# Editing a nanobody against a Budviciaceae glucosamidase-like protein

The target was a mannosyl-glycoprotein endo-beta-N-acetylglucosamidase-like domain-containing protein from Budviciaceae.

Target sequence: MLVMSIGFSSAWASTGTMNHQEYSLNDKLESLPDLRKYPSGTQRKKAFLNAVVPIIDKQNALIRQDREWLLRKRLSQAWSSKEIARLQQICSNYRMQCSSNPEKVKWTELLKRVDTLPTHLVVAQAAAESGWGTSKLAQVNNNLFGMRCGSKTCGEPGNIKGYSAYDTVDDSVRAYMLNMNSHGAYGKLRESRAELRSQGDTVTADHLVNKLGRYSERGASYSRFLQRVLDNNEHLIIQAQNDVETASIRDEF

Starting nanobody, numbered sequentially along the chain: QVQLQESGGGLVQAGGSLRLSCTASGRTDEVARMGWFRQAPGKDREFVAAINLISGSTDNAGSVKGRFTISRDNAKNTVYLQMNSLKPEDTAVYYCAASEGVFVFPGGEFDYWGQGTQVTVSS

Folding the sequences together gives this model.
């Protein structure tokens, strides 16, 4: 799939009257600020985090909404055709084919996929992959994670050939988080997250950082690098999350 | 705040060899890539080579492929540019560059730059 086509998901996002909280969740960032204009260091990092952390938190809120709905419905004896369609759309979004009979759905696998990702982990990956948003790929394609499109035809004039291009930063974050939640390369991460959930443990970036790929010295080197990014920037990431909460409160009016 | 110091430049005869070094200091633990650029008088700065400090993968400009080799010593926060079979057109100021990004395309996206070291190749 060269471009994520989320027709039914878009319809849900675009339908009906929106309350103040839902309106905040539907705002999209069409491009990063020009991070290259900030001095390297804390100023640039804050600018990047303030742009990206809210987007990740918004995607996690949407994932949580679907996960909570699934948890309630998995034991239900009564499913409407509309609810079955929603279940199948969620399954499709997470690259699963689900039976129209909810009793035959692989619920354990689905719930391993439909789950949130630690914001600290995702934003640290975005920072590491994009050089805190300064890469040409991030600035031109809105592609924070180096996502490849898998097709030679995905390069458009003005886009970097061989890499996915996104209309909004939100789209690239969503695509990457769905990739982590569906692609086989992240299976170990998803298993570890599910285990933590079953034990009642908090799922943190520190728990998952070494589960991002196949075990090897090269993978271990990446995990160690990402751990340094997490450790060095924990306070800035926390501050960016707190600023989002404060801004959301102000925007209620 | 990453500082880069180049060394090893100088005058060399055509066909000769030279090794440039670049040592990074300051907050280097988030540096993911380092590379070399060069600028001849009256020309634009051009990409020479880069190395991913995490994976060890290298990337070379076509004009120096097979002649120049970039390598690293992560313990010393140092990268090297081994320059062999030097030609007069290799004459330039060579700049070390560093980036905190893993996905950095050749020719750009480096934030930290050294002061440069002169390489002169006589005919």
């Amino acid at each position: 799939m060269l471009v994520m086509s989320i027709g039914f998901s878009s319809a849900w996002a675009s339908t009906g009257t929106m309350n103040h909280q839902e309106y905040s969740l539907n705002d999209k960032l069409e491009s990063l600020p020009d991070l290259r204009k900030y001095p390297s260091g804390t100023q640039r990092k804050k600018a990047f985090l303030n742009a990206v952390v809210p987007i990740i938190d918004k995607q996690n809120a949407l994932i949580r909404q679907d996960r909570e709905w699934l948890l309630r419905k998995r034991l239900s004896q009564a499913w409407s055709s509309k609810e079955i369609a929603r279940l199948q759309q969620i399954c499709s979004n997470y690259r699963m084919q689900c039976s129209s009979n909810p009793e035959k759905v692989k619920w354990t696998e689905l719930l391993k996929r439909v789950d949130t990702l630690p914001t600290h982990l995702v934003v640290a990956q975005a920072a590491a992959e994009s050089g805190w948003g300064t890469s040409k790929l991030a600035q031109v394609n809105n592609n924070l994670f180096g996502m490849r499109c898998g097709s030679k035809t995905c390069g458009e004039p003005g886009n970097i050939k061989g890499y996915s291009a996104y209309d909004t930063v939100d789209d690239s974050v969503r695509a990457y988080m769905l990739n982590m939640n569906s692609h086989g390369a992240y299976g170990k991460l998803r298993e570890s997250r599910a285990e933590l959930r079953s034990q009642g443990d908090t799922v943190t970036a520190d728990h998952l950082v070494n589960k991002l790929g196949r075990y090897s010295e090269r993978g271990a080197s990446y995990s160690r690098f990402l751990q340094r990014v997490l450790d060095n920037n924990e306070h800035l990431i926390i501050q960016a999350q707190n600023d989002v909460e404060t801004a959301s409160i102000r925007d209620e009016f | 705040q990453v500082q880069l110091q180049e060394s090893g430049g100088g005058l060399v005869q055509a066909g000769g060899s030279l090794r440039l070094s670049c040592t990074a200091s300051g907050r280097t633990d988030e540096v993911a890539r380092m590379g070399w650029f060069r600028q001849a008088p009256g020309k634009d700065r051009e990409f020479v080579a880069a190395i991913n400090l995490i994976s060890g993968s290298t990337d070379n400009a076509g004009s120096v492929k097979g002649r120049f080799t970039i390598s690293r010593d992560n313990a010393k926060n140092t990268v090297y540019l081994q320059m062999n079979s030097l030609k007069p057109e290799d004459t330039a100021v060579y700049y070390c560059a560093a980036s905190e990004g893993v996905f950095v395309f050749p020719g750009g996206e480096f934030d930290y730059w050294g002061q440069g070291t002169q390489v002169t190749v006589s005919s």

All structures were computed, and the binding outcomes drawn from them are predictions rather than measurements.

## Round 1

The binder received phenylalanine in place of Ala32, leucine in place of Ile54, lysine in place of Gly101 and threonine in place of Tyr112. Predicted binding was much weaker than for the starting design, with no reliable pose. Ala32 and Ile54 had rested against the target's helical Phe225, and Gly101 lay beside target residues 128–131. Larger side chains at 32 and 101 may have crowded these surfaces.

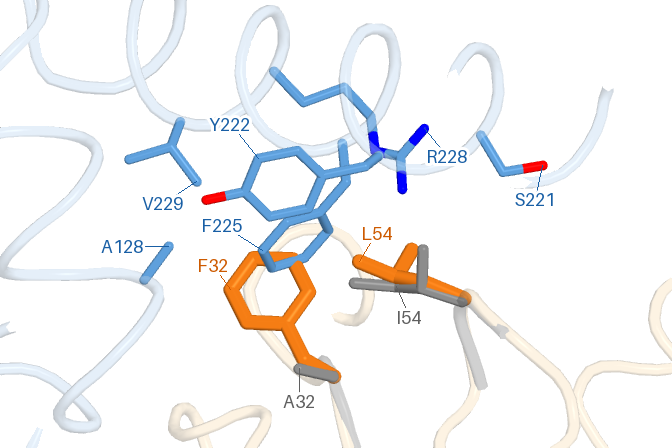
Binder Leu54 and Phe32, overlaid on the earlier pose near target Ser221, Tyr222 and Phe225, with old side chains gray, new ones orange and target residues blue. These views use one predicted model apiece and draw its polar contacts as dashes; the text counts only contacts that most of the models share.

## Round 2

Aspartate in place of Arg27, glutamate in place of Ser55, histidine in place of Phe105 and tyrosine in place of Asp111 gave the binder much lower predicted affinity. The complex could not be modeled confidently. Removing the positive charge near target Lys45 might have helped, but tyrosine could not reproduce Asp111's salt bridge to target Arg44, and histidine was more polar than the ring that had met target Leu137, Ile160 and Tyr163.

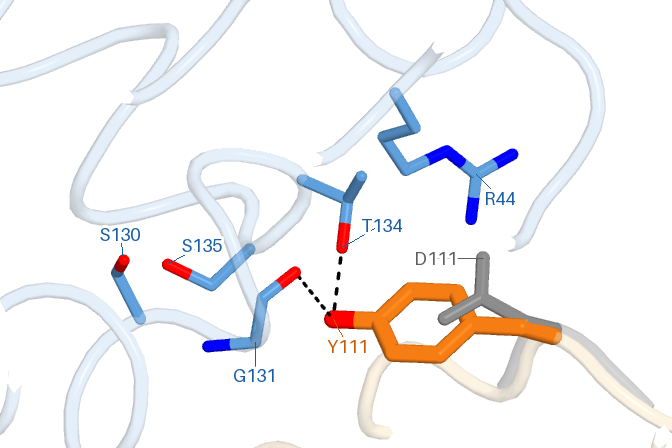
Tyrosine in place of binder Asp111, near target Arg44, Thr134 and Ser135.

## Round 3

With isoleucine in place of Ala32 and alanine in place of Phe103, the binder's predicted affinity was far lower and its placement uncertain. Phe103 had shared a backbone hydrogen bond with target Glu129, which alanine could in principle keep. Crowding at position 32 against target Phe225 was again plausible, although unproven.

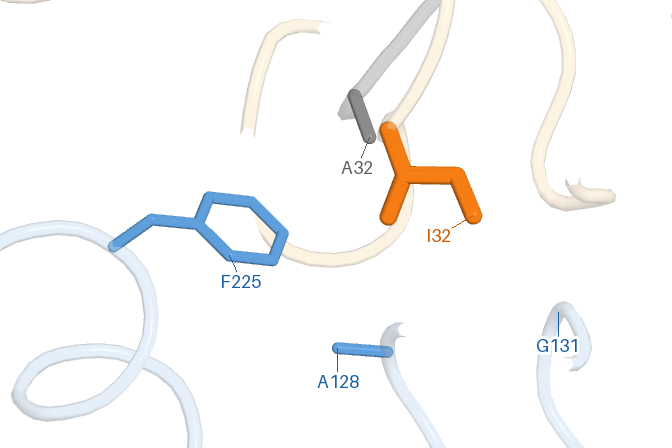
Isoleucine in place of binder Ala32, near target Ala128, Gly131 and Phe225.

## Round 4

Serine in place of the binder's Tyr112 left predicted binding essentially unchanged. The CDR3 tyrosine had leaned on target Ser40, whereas serine made no lasting contact, suggesting that this interaction contributed little. The starting design remained the running best.

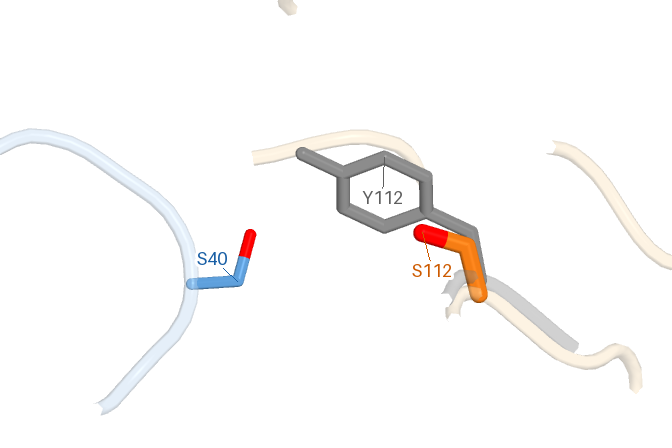
Serine in place of binder Tyr112, beside target Ser40.

## Round 5

The binder's CDR3 took phenylalanine in place of Val102, isoleucine in place of Phe103, asparagine in place of Glu109 and threonine in place of Tyr112. Predicted binding was far weaker, and no dependable pose emerged. Val102 had fitted against target Ala128, where a ring may have been too large. Asparagine also removed a negative charge beside target Lys136, so the cause remained unresolved.

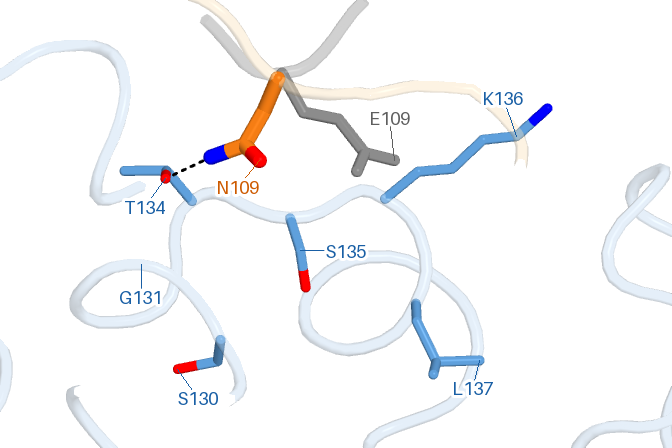
Asparagine in place of binder Glu109, near target Ser135 and Lys136.

## Round 6

Isoleucine in place of the binder's Val102 gave higher predicted affinity and became the running best. The CDR3 residue kept its backbone hydrogen bond and packing with target Ala128 while extending to Glu129, Tyr222 and Phe225. Its extra carbon probably filled hydrophobic space beside the aromatic rings.

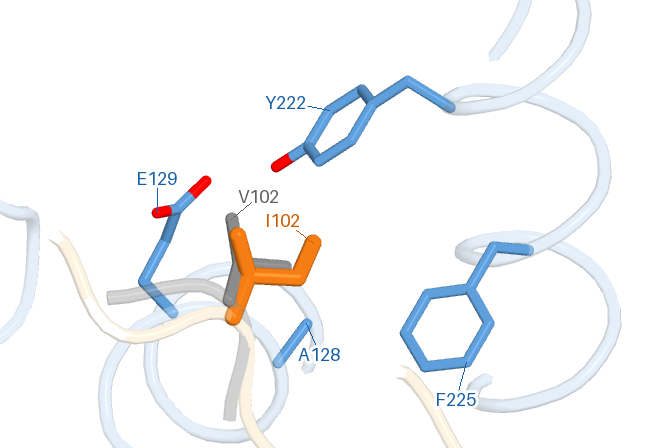
Isoleucine in place of binder Val102, among target Ala128, Glu129, Tyr222 and Phe225.

## Round 7

Threonine in place of the binder's Glu109 made predicted binding weaker, and was not kept. Glutamate had lain against target Ser135 and Lys136, hydrogen bonding to the latter's backbone. Threonine only grazed target Arg36 and Thr134, and was probably ill-suited in length and charge.

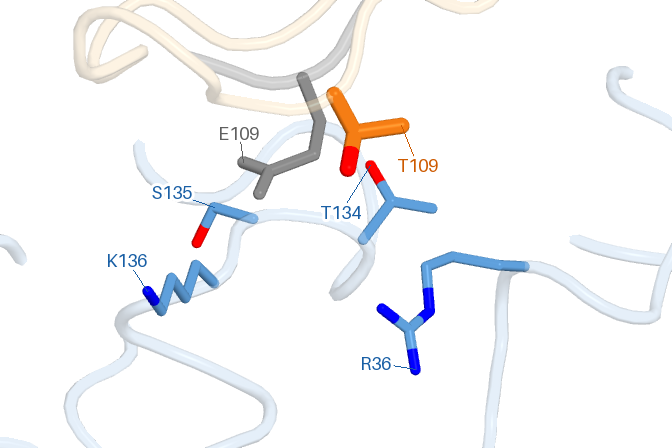
Threonine in place of binder Glu109, near target Arg36, Thr134, Ser135 and Lys136.

## Round 8

The binder carried arginine in place of Asp29, glutamate in place of Ser57, leucine in place of Glu109 and tyrosine in place of Asp111. Predicted affinity was much lower than for the running best, without a trustworthy pose. Ser57 had made no persistent contact, but the replaced acids had engaged target Arg228, Asn232, Lys136 and Arg44. Losing negative charge against this largely basic surface was a plausible cause.

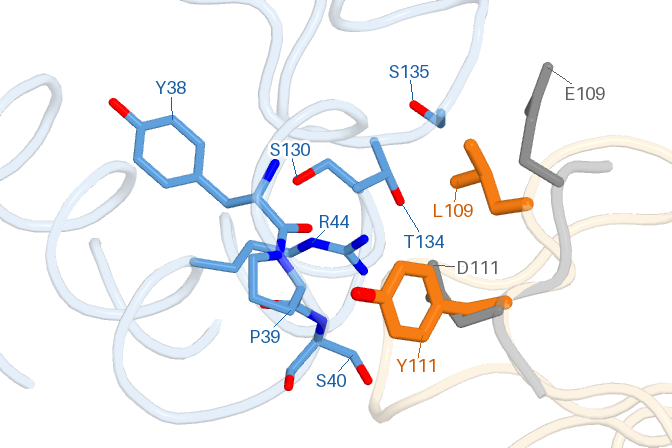
Binder Leu109 and Tyr111, overlaid on the earlier pose near target Ser40, Arg44 and Ser135.

## Round 9

With valine in place of Ser55 in the binder's CDR2, predicted binding was weaker, and the edit was dropped. Both residues lay against target Arg218, and the valine variant added a backbone hydrogen bond to it. These contacts did not explain the loss.

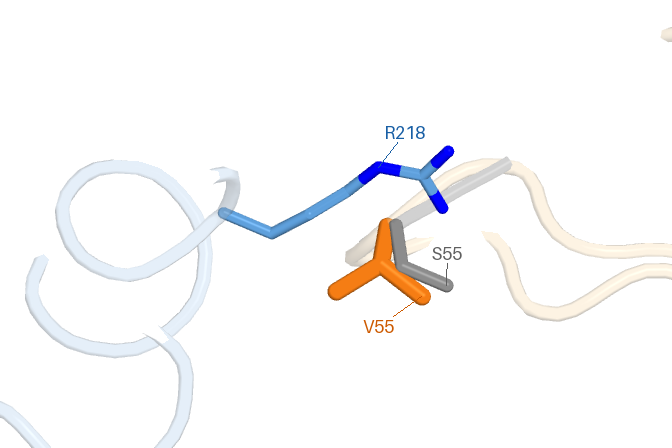
Valine in place of binder Ser55, beside target Arg218.

## Round 10

Isoleucine in place of Phe103 and aspartate in place of Glu109 gave the binder stronger predicted binding, and both were carried forward. In the running best, Phe103 had only brushed target Glu129 and Ser135. Isoleucine restored the backbone hydrogen bond with Glu129 and nestled against target Leu137, Gly146 and Tyr163. Aspartate preserved glutamate's contacts and added a salt bridge to target Arg36. Either edit could have driven the gain.

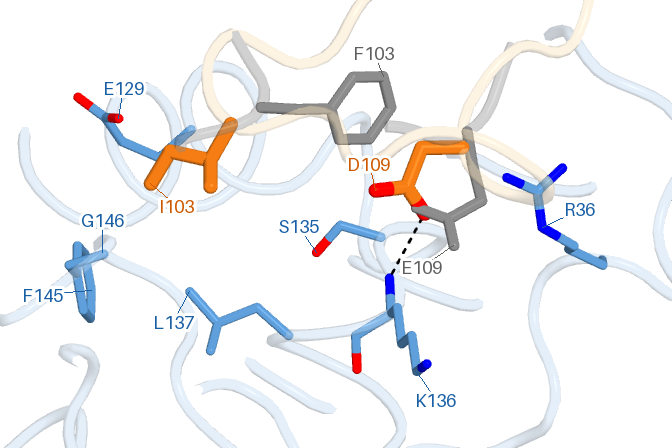
Binder Ile103 and Asp109, near target Arg36, Glu129, Lys136 and Leu137.

## Round 11

The binder received leucine in place of Val31, aspartate in place of Ser55, alanine in place of Gly101 and serine in place of Gly108. Predicted affinity was higher, making this the running best. Ala101 packed against target Ser130, which glycine had scarcely reached, so its methyl may have filled a gap. Asp55 traded a backbone hydrogen bond to target Arg218 for packing. Ser108 lost glycine's hydrogen bond to target Arg36, and Leu31, like valine, only skimmed target Phe225. Individual contributions were not separated.

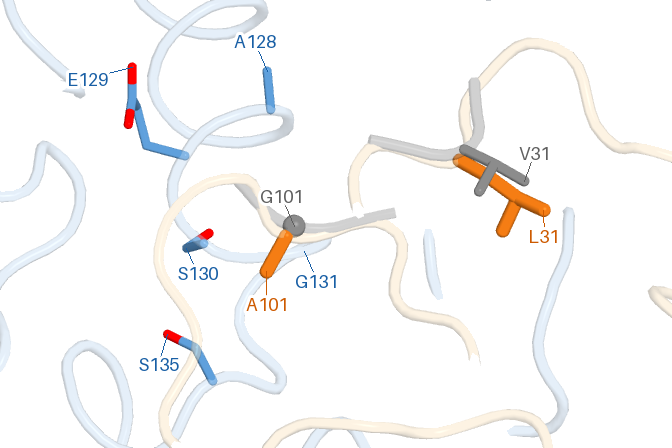
Binder Ala101 and Leu31, with target Ala128, Glu129, Ser130 and Gly131.

## Round 12

Isoleucine in place of Leu31 and glutamate in place of Asp111 left the binder's predicted affinity about level, and neither was retained. Position 31 stayed marginal to target Phe225, and the longer acid maintained the salt bridge to target Arg44. Target Trp132 gained a hydrogen bond from binder Glu30 but lost packing from binder Glu100.

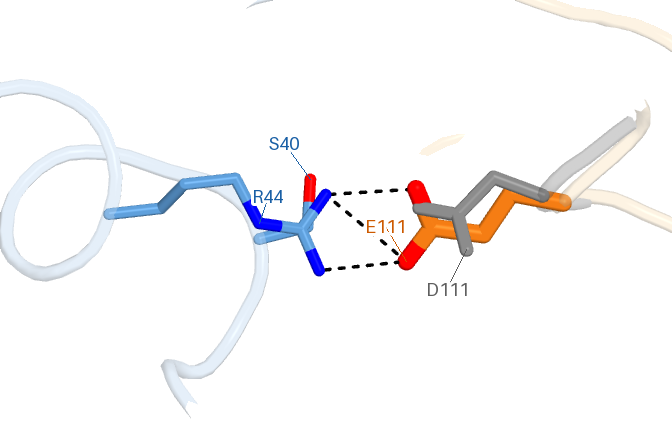
Glutamate in place of binder Asp111, near target Ser40 and Arg44.

## Round 13

With tryptophan in place of Asp55, threonine in place of Phe105 and alanine in place of Pro106, the binder's predicted binding was stronger, and it became the running best. Tryptophan kept the contact with target Arg218 and reached Tyr222, a pair well suited to a broad aromatic ring. Thr105 held target Ile160 but gave up Tyr163, while Ala106 lightly touched target Lys136, unlike proline. Tryptophan was a plausible contributor, though it was not tested alone.

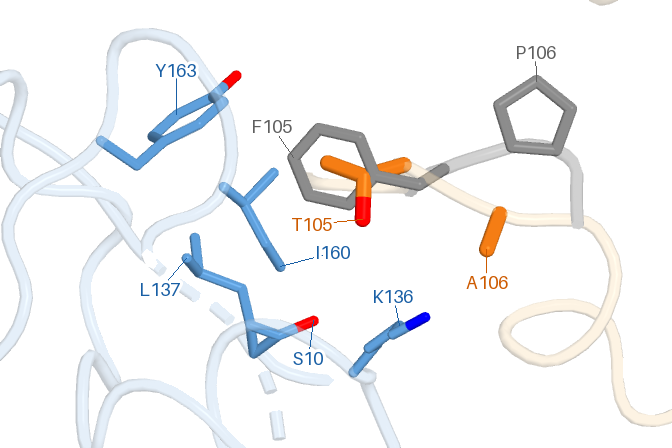
Binder Thr105 and Ala106, near target Lys136, Ile160 and Tyr163.

## Round 14

Leucine in place of the binder's Glu100 made no appreciable difference to predicted affinity and was not adopted. Both side chains rested on target Trp132, suggesting that this contact did not require a charge.

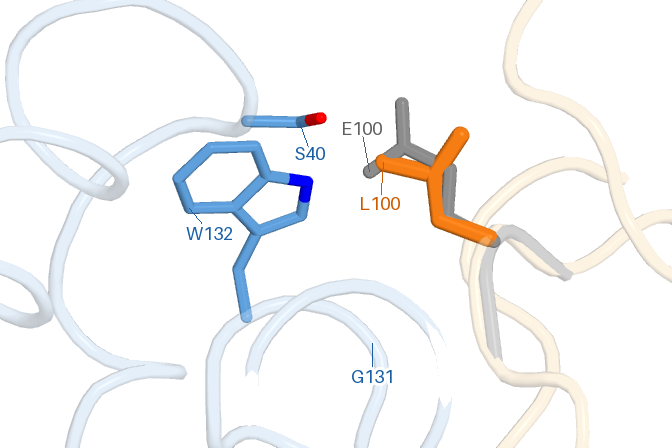
Leucine in place of binder Glu100, beside target Trp132.

## Round 15

The binder took aspartate in place of Trp55, histidine in place of Ile103, tryptophan in place of Ala106 and serine in place of Asp111. Predicted affinity was lower, so the running best stood. Asp55 formed a salt bridge with target Arg218 but lost Tyr222. His103 added a hydrogen bond to target Glu129 but left Tyr163. Trp106 packed against target Lys136, while Ser111 forfeited the Arg44 salt bridge. Binder Ile102, Thr105 and Tyr112 also lost contacts. The new interactions apparently did not offset these losses.

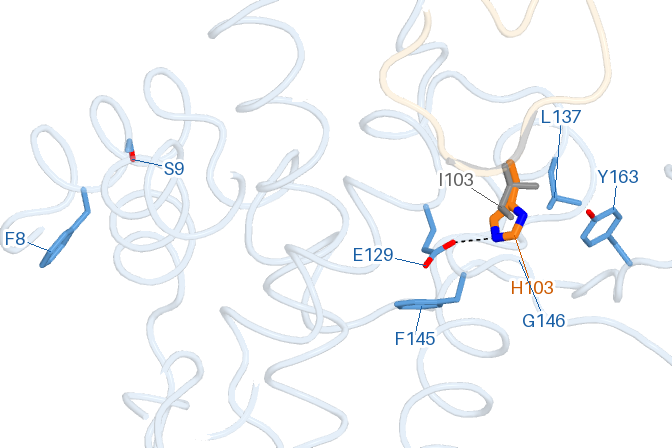
Histidine in place of binder Ile103, near target Glu129, Gly146 and Tyr163.

## What the predictions favored

The best design came from round 13 and combined the edits kept in rounds 6, 10, 11 and 13. Its modeled interface was confident and its predicted binding far stronger than at the start.

Final sequence: QVQLQESGGGLVQAGGSLRLSCTASGRTDELARMGWFRQAPGKDREFVAAINLIWGSTDNAGSVKGRFTISRDNAKNTVYLQMNSLKPEDTAVYYCAASEAIIVTAGSDFDYWGQGTQVTVSS

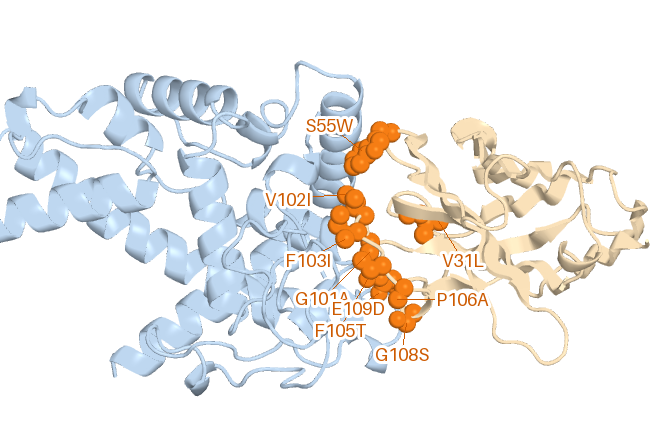
The final complex, with the target pale blue, the binder pale orange and side chains differing from the start as orange spheres.

The predictions favored a CDR3 whose backbone paired with target Ala128 and Glu129, with binder Ile102 reaching target Tyr222 and Phe225. Isoleucine at 102 was the only gain traced to a single edit. The best design also placed small Ala101 against target Ser130, aliphatic Ile103 against Tyr163, and CDR2 Ile54 and aromatic Trp55 along the helix bearing Arg218 and Phe225.

Around this core, the predictions favored acids: binder 109 beside target Ser135 and Lys136, and binder 111 opposite target Arg44. The binder's CDR1 Asp29 and Glu30 engaged target Lys45, Arg228, Asn232 and Asn233, while its positions 31, 100 and 112 appeared tolerant.

Threonine at binder position 109 and valine at 55 each gave weaker predicted binding on their own. Bulky residues at 32 or 101, a ring at 102 and loss of the acid at 111 also appeared best avoided, although that evidence came only from combined edits.